# Mutating a nanobody against an IS110 family transposase

The binder covered a mostly loop-built surface of an IS110 family transposase from an unclassified Candidatus Cardinium, where charged side chains lay among hydrophobic ones, beside a strand and a helix. All structures and binding outcomes here were computed, and none came from an assay.

Target sequence, possibly a single domain: MKYIGIDIAKSSFVAACPQGEGYTTAIYTNDPDGIALFLAQLDKLFHHCVLEATGNYGALLVKMLLESEVSVSVVNPKQIKHFSRVMQYTTKTDKVDAKLIALYGSKMEPKPCTMPLESIQALNVNSGLSSPIRC

Starting nanobody: QVQLQESGGGLVQAGGSLRLSCAASGNTGGIRKYGWYRQAPGKEREFVAAITLRGDTKYADSVKGRFTISRDNAKNTVYLQMNSLKPEDTAVYYCASLESGYWGQGTQVTVSS

This is the structural model for those sequences.
Amino acid sequence: MKYIGIDIAKSSFVAACPQGEGYTTAIYTNDPDGIALFLAQLDKLFHHCVLEATGNYGALLVKMLLESEVSVSVVNPKQIKHFSRVMQYTTKTDKVDAKLIALYGSKMEPKPCTMPLESIQALNVNSGLSSPIRC
Amino acid sequence: QVQLQESGGGLVQAGGSLRLSCAASGNTGGIRKYGWYRQAPGKEREFVAAITLRGDTKYADSVKGRFTISRDNAKNTVYLQMNSLKPEDTAVYYCASLESGYWGQGTQVTVSS
């Protein structure tokens, strides 16, 4: 499983993807078009996205990831912050970034969010059903 | 908290068929993706096949067209139908949960010429 760290904001997000012993990063718009471009780069069987729980900014991305059957976890920001201290991870701004979130995913293997099976199967028939996502 | 148990391995002649089963037990409600891996003596473990909850599948090139992965979500069971078996398919076959990293103990498949 390859863990992808996502630093989500109101209008955009940064994705950190594992490459070799490090990460490559890319930025996407936080809207249906930007998320569709991001999803096109993913392998639903081997990629696992990780985000911090930051208000409602990640809600659309998490929904679209689950609808595409890509694994996704939403993690308490306090846990990421504690992890950064334990790992002695530092940046110029001391802010959590997408690479730190990816590293957290690879080391901690957070539990994925779920969508009920009937909701996933309904997407194949375009029923318009909506069910609560559980993280 | 999750146990994966493989069964259906054995000895079979080249060109024969086997069906492997992987029964999941315990707290399985979060497990959405399963895979089959195999390891021959002296080799690294290699990917064979995977399946999502919706039924989307992926296969290693070496087994494509001969092996079929399927699942019965009501029984929490994953299957690997192996047809046209070759001596090169001889290995221990492992079931895995792709998201959570649970592994079964493995079942031996031996294909004689």

Numbering is sequential along each chain and follows no antibody scheme. The binder's CDR2 lay across target K44, L45 and E69 and reached the helix carrying L117 and I120. CDR1 and CDR3 both met target S71, while framework F47 rested on target F46. Each mutant was compared with the parent sequence, meaning the best design up to that point.

## E99N

Binder E99, in CDR3, hydrogen-bonded to target S71 and lay against M1, S71 and P112. When introduced into this binder, E99N severely impaired predicted binding. The mutant could not be placed reliably on the target. Asparagine is shorter and uncharged, so lost reach or lost charge may have been responsible.

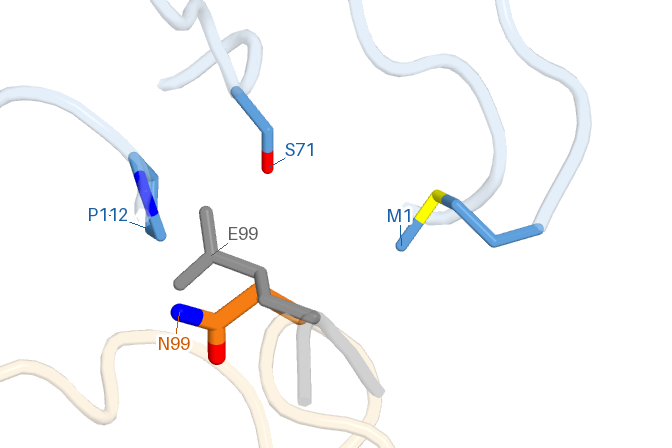
E99N overlaid on the parent's pose near target M1, S71 and P112, with the old side chain gray, the new one orange and target residues blue. Dashes in these pictures mark polar contacts in a single prediction; the discussion ignores those that don't recur across predictions.

## K33R+L98V+S100V

Binder K33, in CDR1, hydrogen-bonded to target S71 and the backbones of K44 and E69, and leaned on L45. In CDR3, L98 grazed target M1 and L45, and S100 had no lasting contact. This mutant's predicted affinity was far lower than that of the parent sequence. No dependable pose emerged. Arginine's broad tip might not fit where lysine served three partners, but the mutations were not separated.

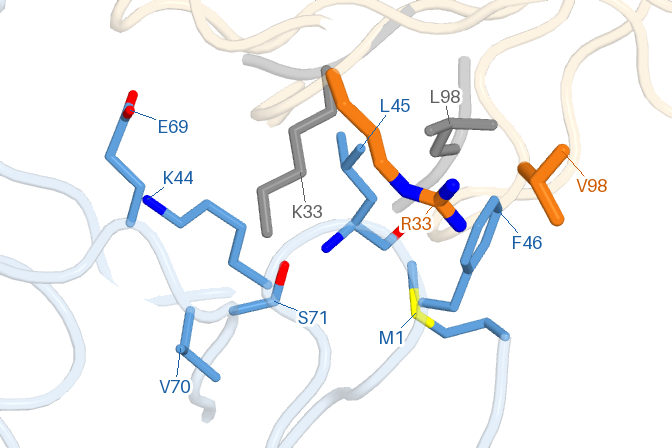
K33R and L98V overlaid on the parent's pose, with target M1, K44, L45, F46, E69 and S71.

## T52I

In CDR2, binder T52 sat against target K44, L45 and E69 and hydrogen-bonded to E69. Per the model, T52I lowered affinity, and its binding mode was uncertain. Isoleucine keeps threonine's branching but replaces the hydroxyl with a larger, nonpolar group, which probably suited the neighboring carboxylate poorly.

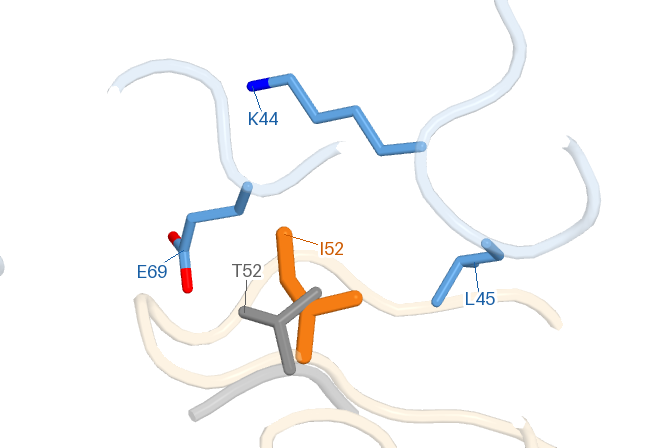
T52I beside target K44, L45 and E69.

## L53I

Binder L53, also in CDR2, touched target L117 with its side chain and hydrogen-bonded to E69 through its backbone. Predicted binding by the L53I mutant trailed far behind that of the parent sequence. No convincing complex was found. Since the two residues are isomers, shape was the likely cause: isoleucine branches closer to the backbone.

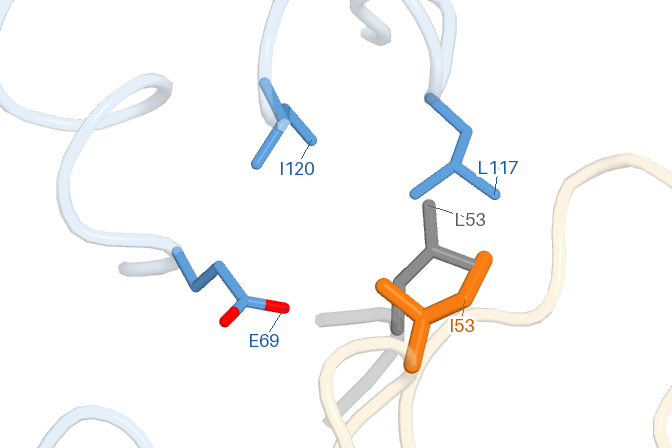
L53I among target E69, L117 and I120.

## L98F

Binder L98 only brushed target M1 and L45. With L98F included, the binder was expected to underperform the parent sequence by a wide margin. Its pose was unresolved, and leucine's sparse contacts did not explain so large a loss. A rigid ring may have crowded the interface or disturbed CDR3.

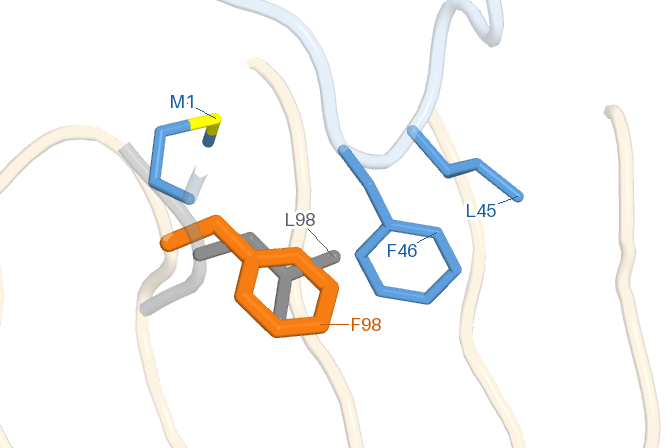
L98F overlaid on the parent's pose near target M1, L45 and F46.

## G30L+K58L+L98Y

Binder G30, in CDR1, lightly touched target T114, as L98 did M1 and L45. Binder K58, in CDR2, formed a salt bridge with target D43 and lay on L45 and F46. Together, these mutations greatly impaired modelled binding and left no trustworthy pose. Another ring at 98 was a plausible culprit, although losing glycine's flexibility or lysine's charge could also have contributed.

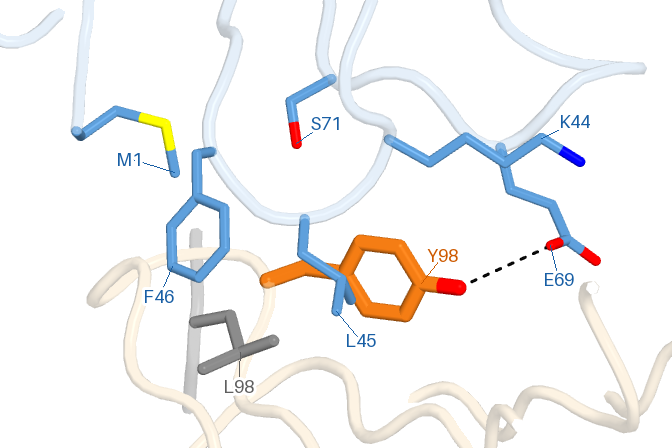
L98Y with target M1, K44, L45, F46, E69 and S71.

## L53Y+K58T+L98I

This mutant replaced binder L53, which met target E69 and L117; K58, which met D43, L45 and F46; and L98, which skimmed M1 and L45. Its predicted affinity was lower than that of the parent sequence. Its placement was uncertain, and with two leucines reshaped and a charge removed, no single cause could be assigned.

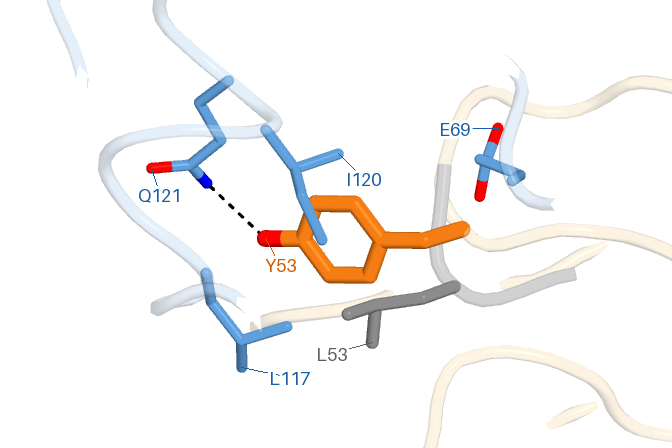
L53Y near target E69, L117, I120 and Q121.

## R32L

Binder R32, in CDR1, made only glancing contact with target I120. According to the model, R32L reduced affinity. No pose was well supported. Although the nearby helix offered hydrophobic partners, leucine cannot hydrogen-bond through its side chain, which may have mattered beside exposed target backbone.

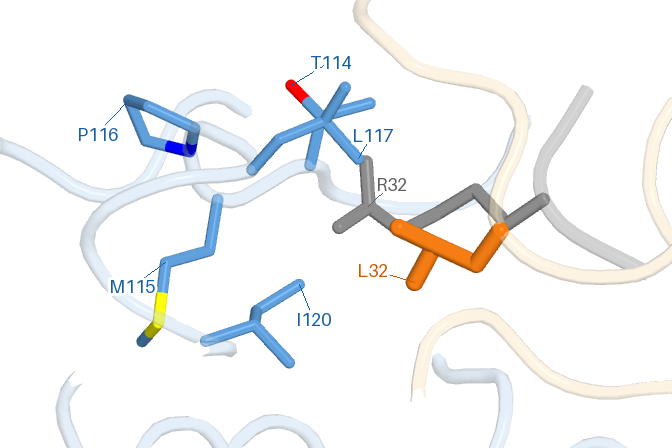
R32L alongside target T114, M115, P116, L117 and I120.

## R32Y

Here tyrosine replaced the same binder arginine at the edge of target I120. Predicted binding by the R32Y mutant surpassed that of the parent sequence, and the mutation was carried forward.

Y32 hydrogen-bonded to the backbones of target M115 and L117 and nestled against L117 and I120. A long side chain with a polar tip apparently suited this site. Elsewhere, binder R54 gained a hydrogen bond to the target I120 backbone and D56 settled against target K44, while E99 lost its contacts with target S71 and P112.

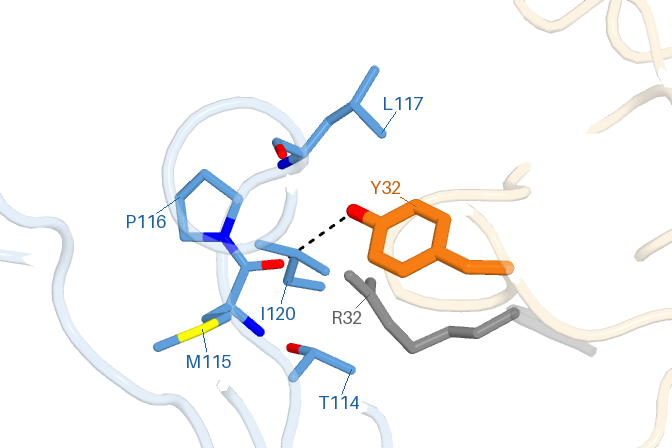
R32Y alongside target T114, M115, P116, L117 and I120.

## R54A

Binder R54, in CDR2, formed a salt bridge with target E69, lay against E69 and I120, and hydrogen-bonded to the backbones of E67 and I120. Its own backbone also bonded to E69. With R54A added, the binder was expected to underperform the parent sequence, which retained R32Y alone.

Alanine kept only the backbone bond, and binder T52 lost its hydrogen bond to target E69. In this background, nothing seemed to compensate for the missing interactions.

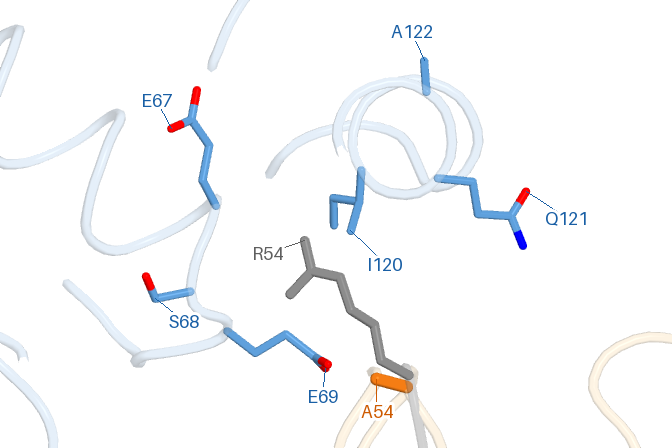
R54A near target E67, S68, E69, I120, Q121 and A122.

## R54A+D56S+K58G

Three charged CDR2 residues were replaced together. Binder R54 had engaged target E67, E69 and I120. D56 had formed a salt bridge with target K44 but sat near the like-charged E69, and K58 had paired with target D43 and touched F46. When introduced into this binder, the combination improved predicted binding, and all three mutations joined R32Y in the parent sequence.

A54 again kept just its backbone bond. S56 lay against target K44 and hydrogen-bonded to it, while G58 grazed L45. Binder T52 gained packing with target E69 and E99 recovered S71, although Y32, T52 and L53 each lost a hydrophobic contact.

Because R54A alone had been unfavorable, the gain required D56S, K58G or both. Serine may have satisfied target K44 without repelling E69, and glycine may have let the loop settle. The modelled interface improved despite giving up its salt bridges.

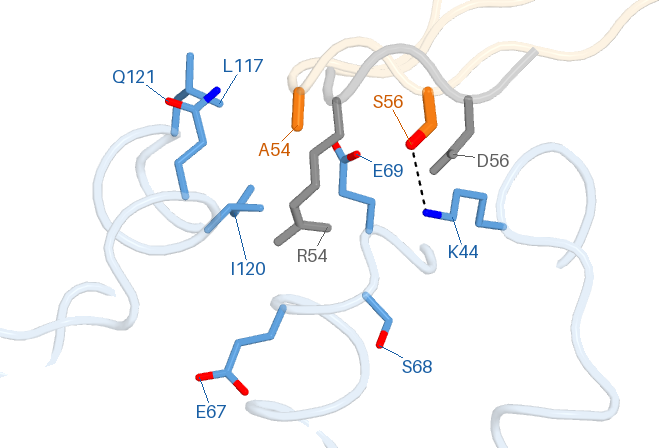
R54A and D56S with target K44, E67, S68, E69, L117, I120 and Q121.

## L53I in the R32Y+R54A+D56S+K58G background

Binder L53 still touched target L117 and bonded to E69 through its backbone. The L53I mutant had lower predicted affinity than the parent sequence. This time a pose was available: I53 preserved the backbone bond but lost L117, suggesting that leucine's shape was needed to reach the helix.

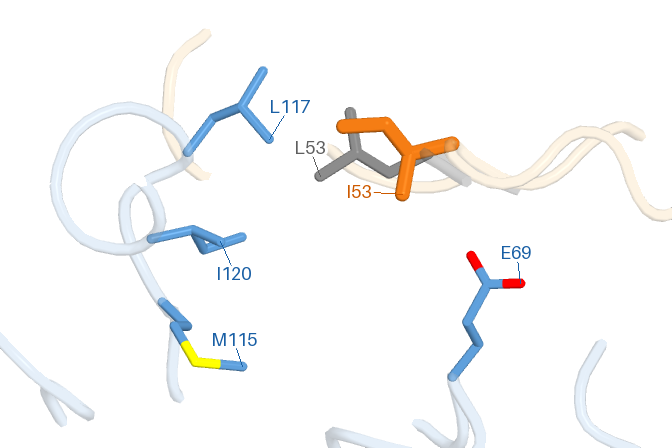
L53I among target E69, M115, L117 and I120.

## T52N

Binder T52 lay against target K44 and E69 and hydrogen-bonded to E69. Per the model, T52N sharply lowered affinity, leaving no credible pose. Asparagine can hydrogen-bond, so polarity alone was insufficient. Taken with T52I, this suggested a site fitted to threonine's compact shape and hydroxyl placement.

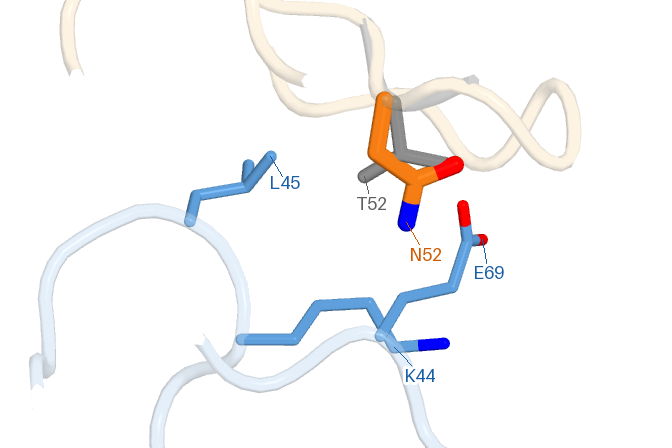
T52N overlaid on the parent's pose beside target K44, L45 and E69.

## L53V

Valine replaced the binder leucine that linked target E69 and L117. Predicted binding by this mutant fell far short of that of the parent sequence. V53 still touched target L117 but lost the backbone bond to E69, and binder T52 no longer packed against E69. Isoleucine and valine, both branched next to the backbone, thus each kept only one of leucine's interactions, perhaps because neither could span the two partners.

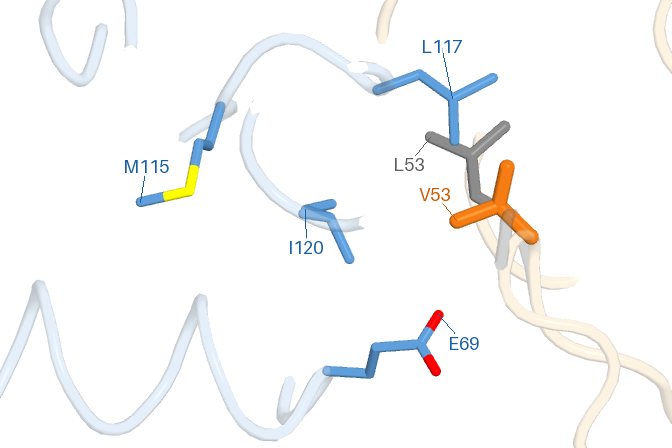
L53V among target E69, M115, L117 and I120.

## L98H

In this parent sequence, binder L98 rested on target L45 and F46. With L98H included, the binder was expected to bind far more weakly. H98 made no persistent contact, and packing was also lost between binder A50 and target L45, T52 and E69, and E99 and S71. As with phenylalanine, a flat ring seemed a poor substitute for leucine, and histidine's polarity probably suited the hydrophobic patch poorly too.

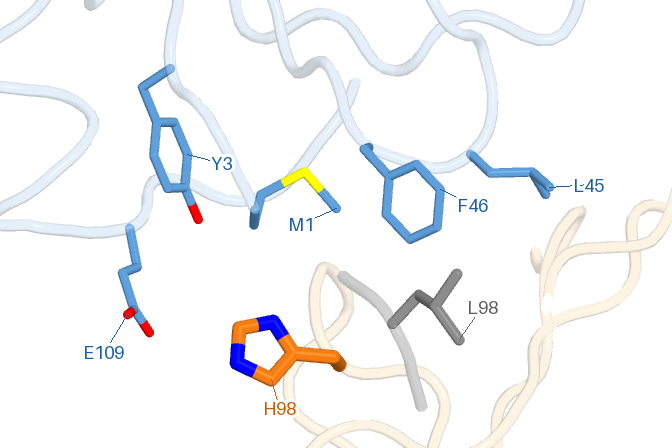
L98H with target M1, Y3, L45, F46 and E109.

## T52N+L53V+E99D

Binder T52 contacted target K44 and E69, L53 contacted E69 and L117, and E99 touched M1 and hydrogen-bonded to S71. Introducing all three mutations severely impaired predicted binding, and the pose could not be established. T52N and L53V had each been very damaging alone, so the effect of shortening E99 while keeping its charge remained unknown.

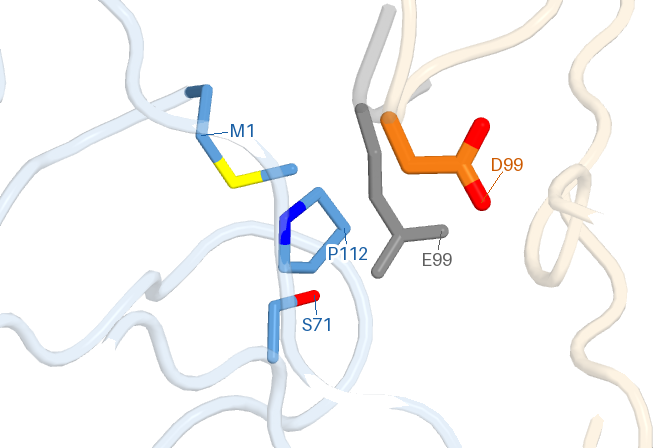
E99D overlaid on the parent's pose near target M1, S71 and P112.

## Y32R

Binder Y32 now lay against target T114 and hydrogen-bonded to the M115 backbone, and this mutation restored the original arginine. The mutant's predicted affinity was higher than that of the parent sequence, so Y32R was kept.

R32 made the same contacts as tyrosine, which left the gain unexplained. The preference at this position had reversed once CDR2 changed, possibly because arginine became more useful after R54 and K58 were removed.

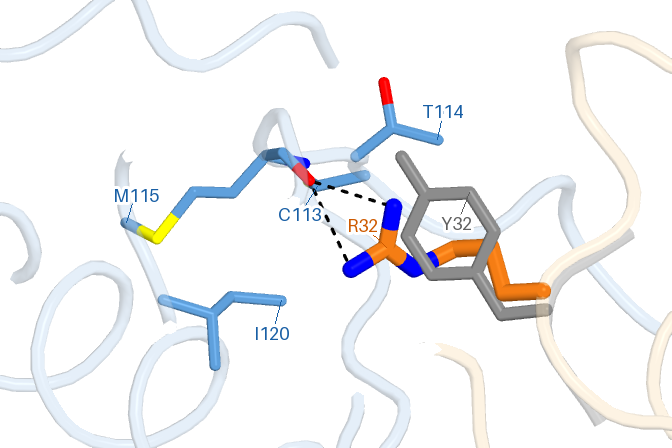
Y32R near target C113, T114, M115 and I120.

## The resulting design

The best design differed from the start only by R54A+D56S+K58G. It was predicted to bind far better, with a confidently modelled interface.

Final nanobody: QVQLQESGGGLVQAGGSLRLSCAASGNTGGIRKYGWYRQAPGKEREFVAAITLAGSTGYADSVKGRFTISRDNAKNTVYLQMNSLKPEDTAVYYCASLESGYWGQGTQVTVSS

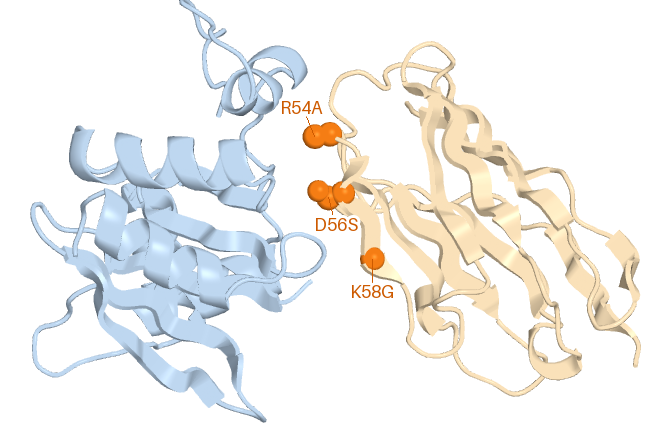
The final complex, with the target pale blue, the binder pale orange and side chains that differ from the start as orange spheres.

## What the predictions favored

The predictions favored a binder organized around target K44, E69 and S71. Binder K33 hydrogen-bonded to all three, though it was never mutated alone. Target E69 was best served by a compact threonine at binder 52 and backbone bonds from 53 and 54, with leucine at 53 also reaching target L117. Glutamate at binder 99 met target S71 and P112. Binder F47 and A50, both untested, covered target F46 and L45.

Small, neutral residues at binder 54, 56 and 58 were favored as a set, with S56 bonding to target K44. Position 32 preferred a long side chain able to hydrogen-bond to the target M115 backbone: tyrosine with the original CDR2, arginine with the trimmed one.

The predictions argued against isoleucine or asparagine at 52, isoleucine or valine at 53, rings in place of leucine at 98, asparagine at 99, leucine at 32, and R54A without its accompanying mutations.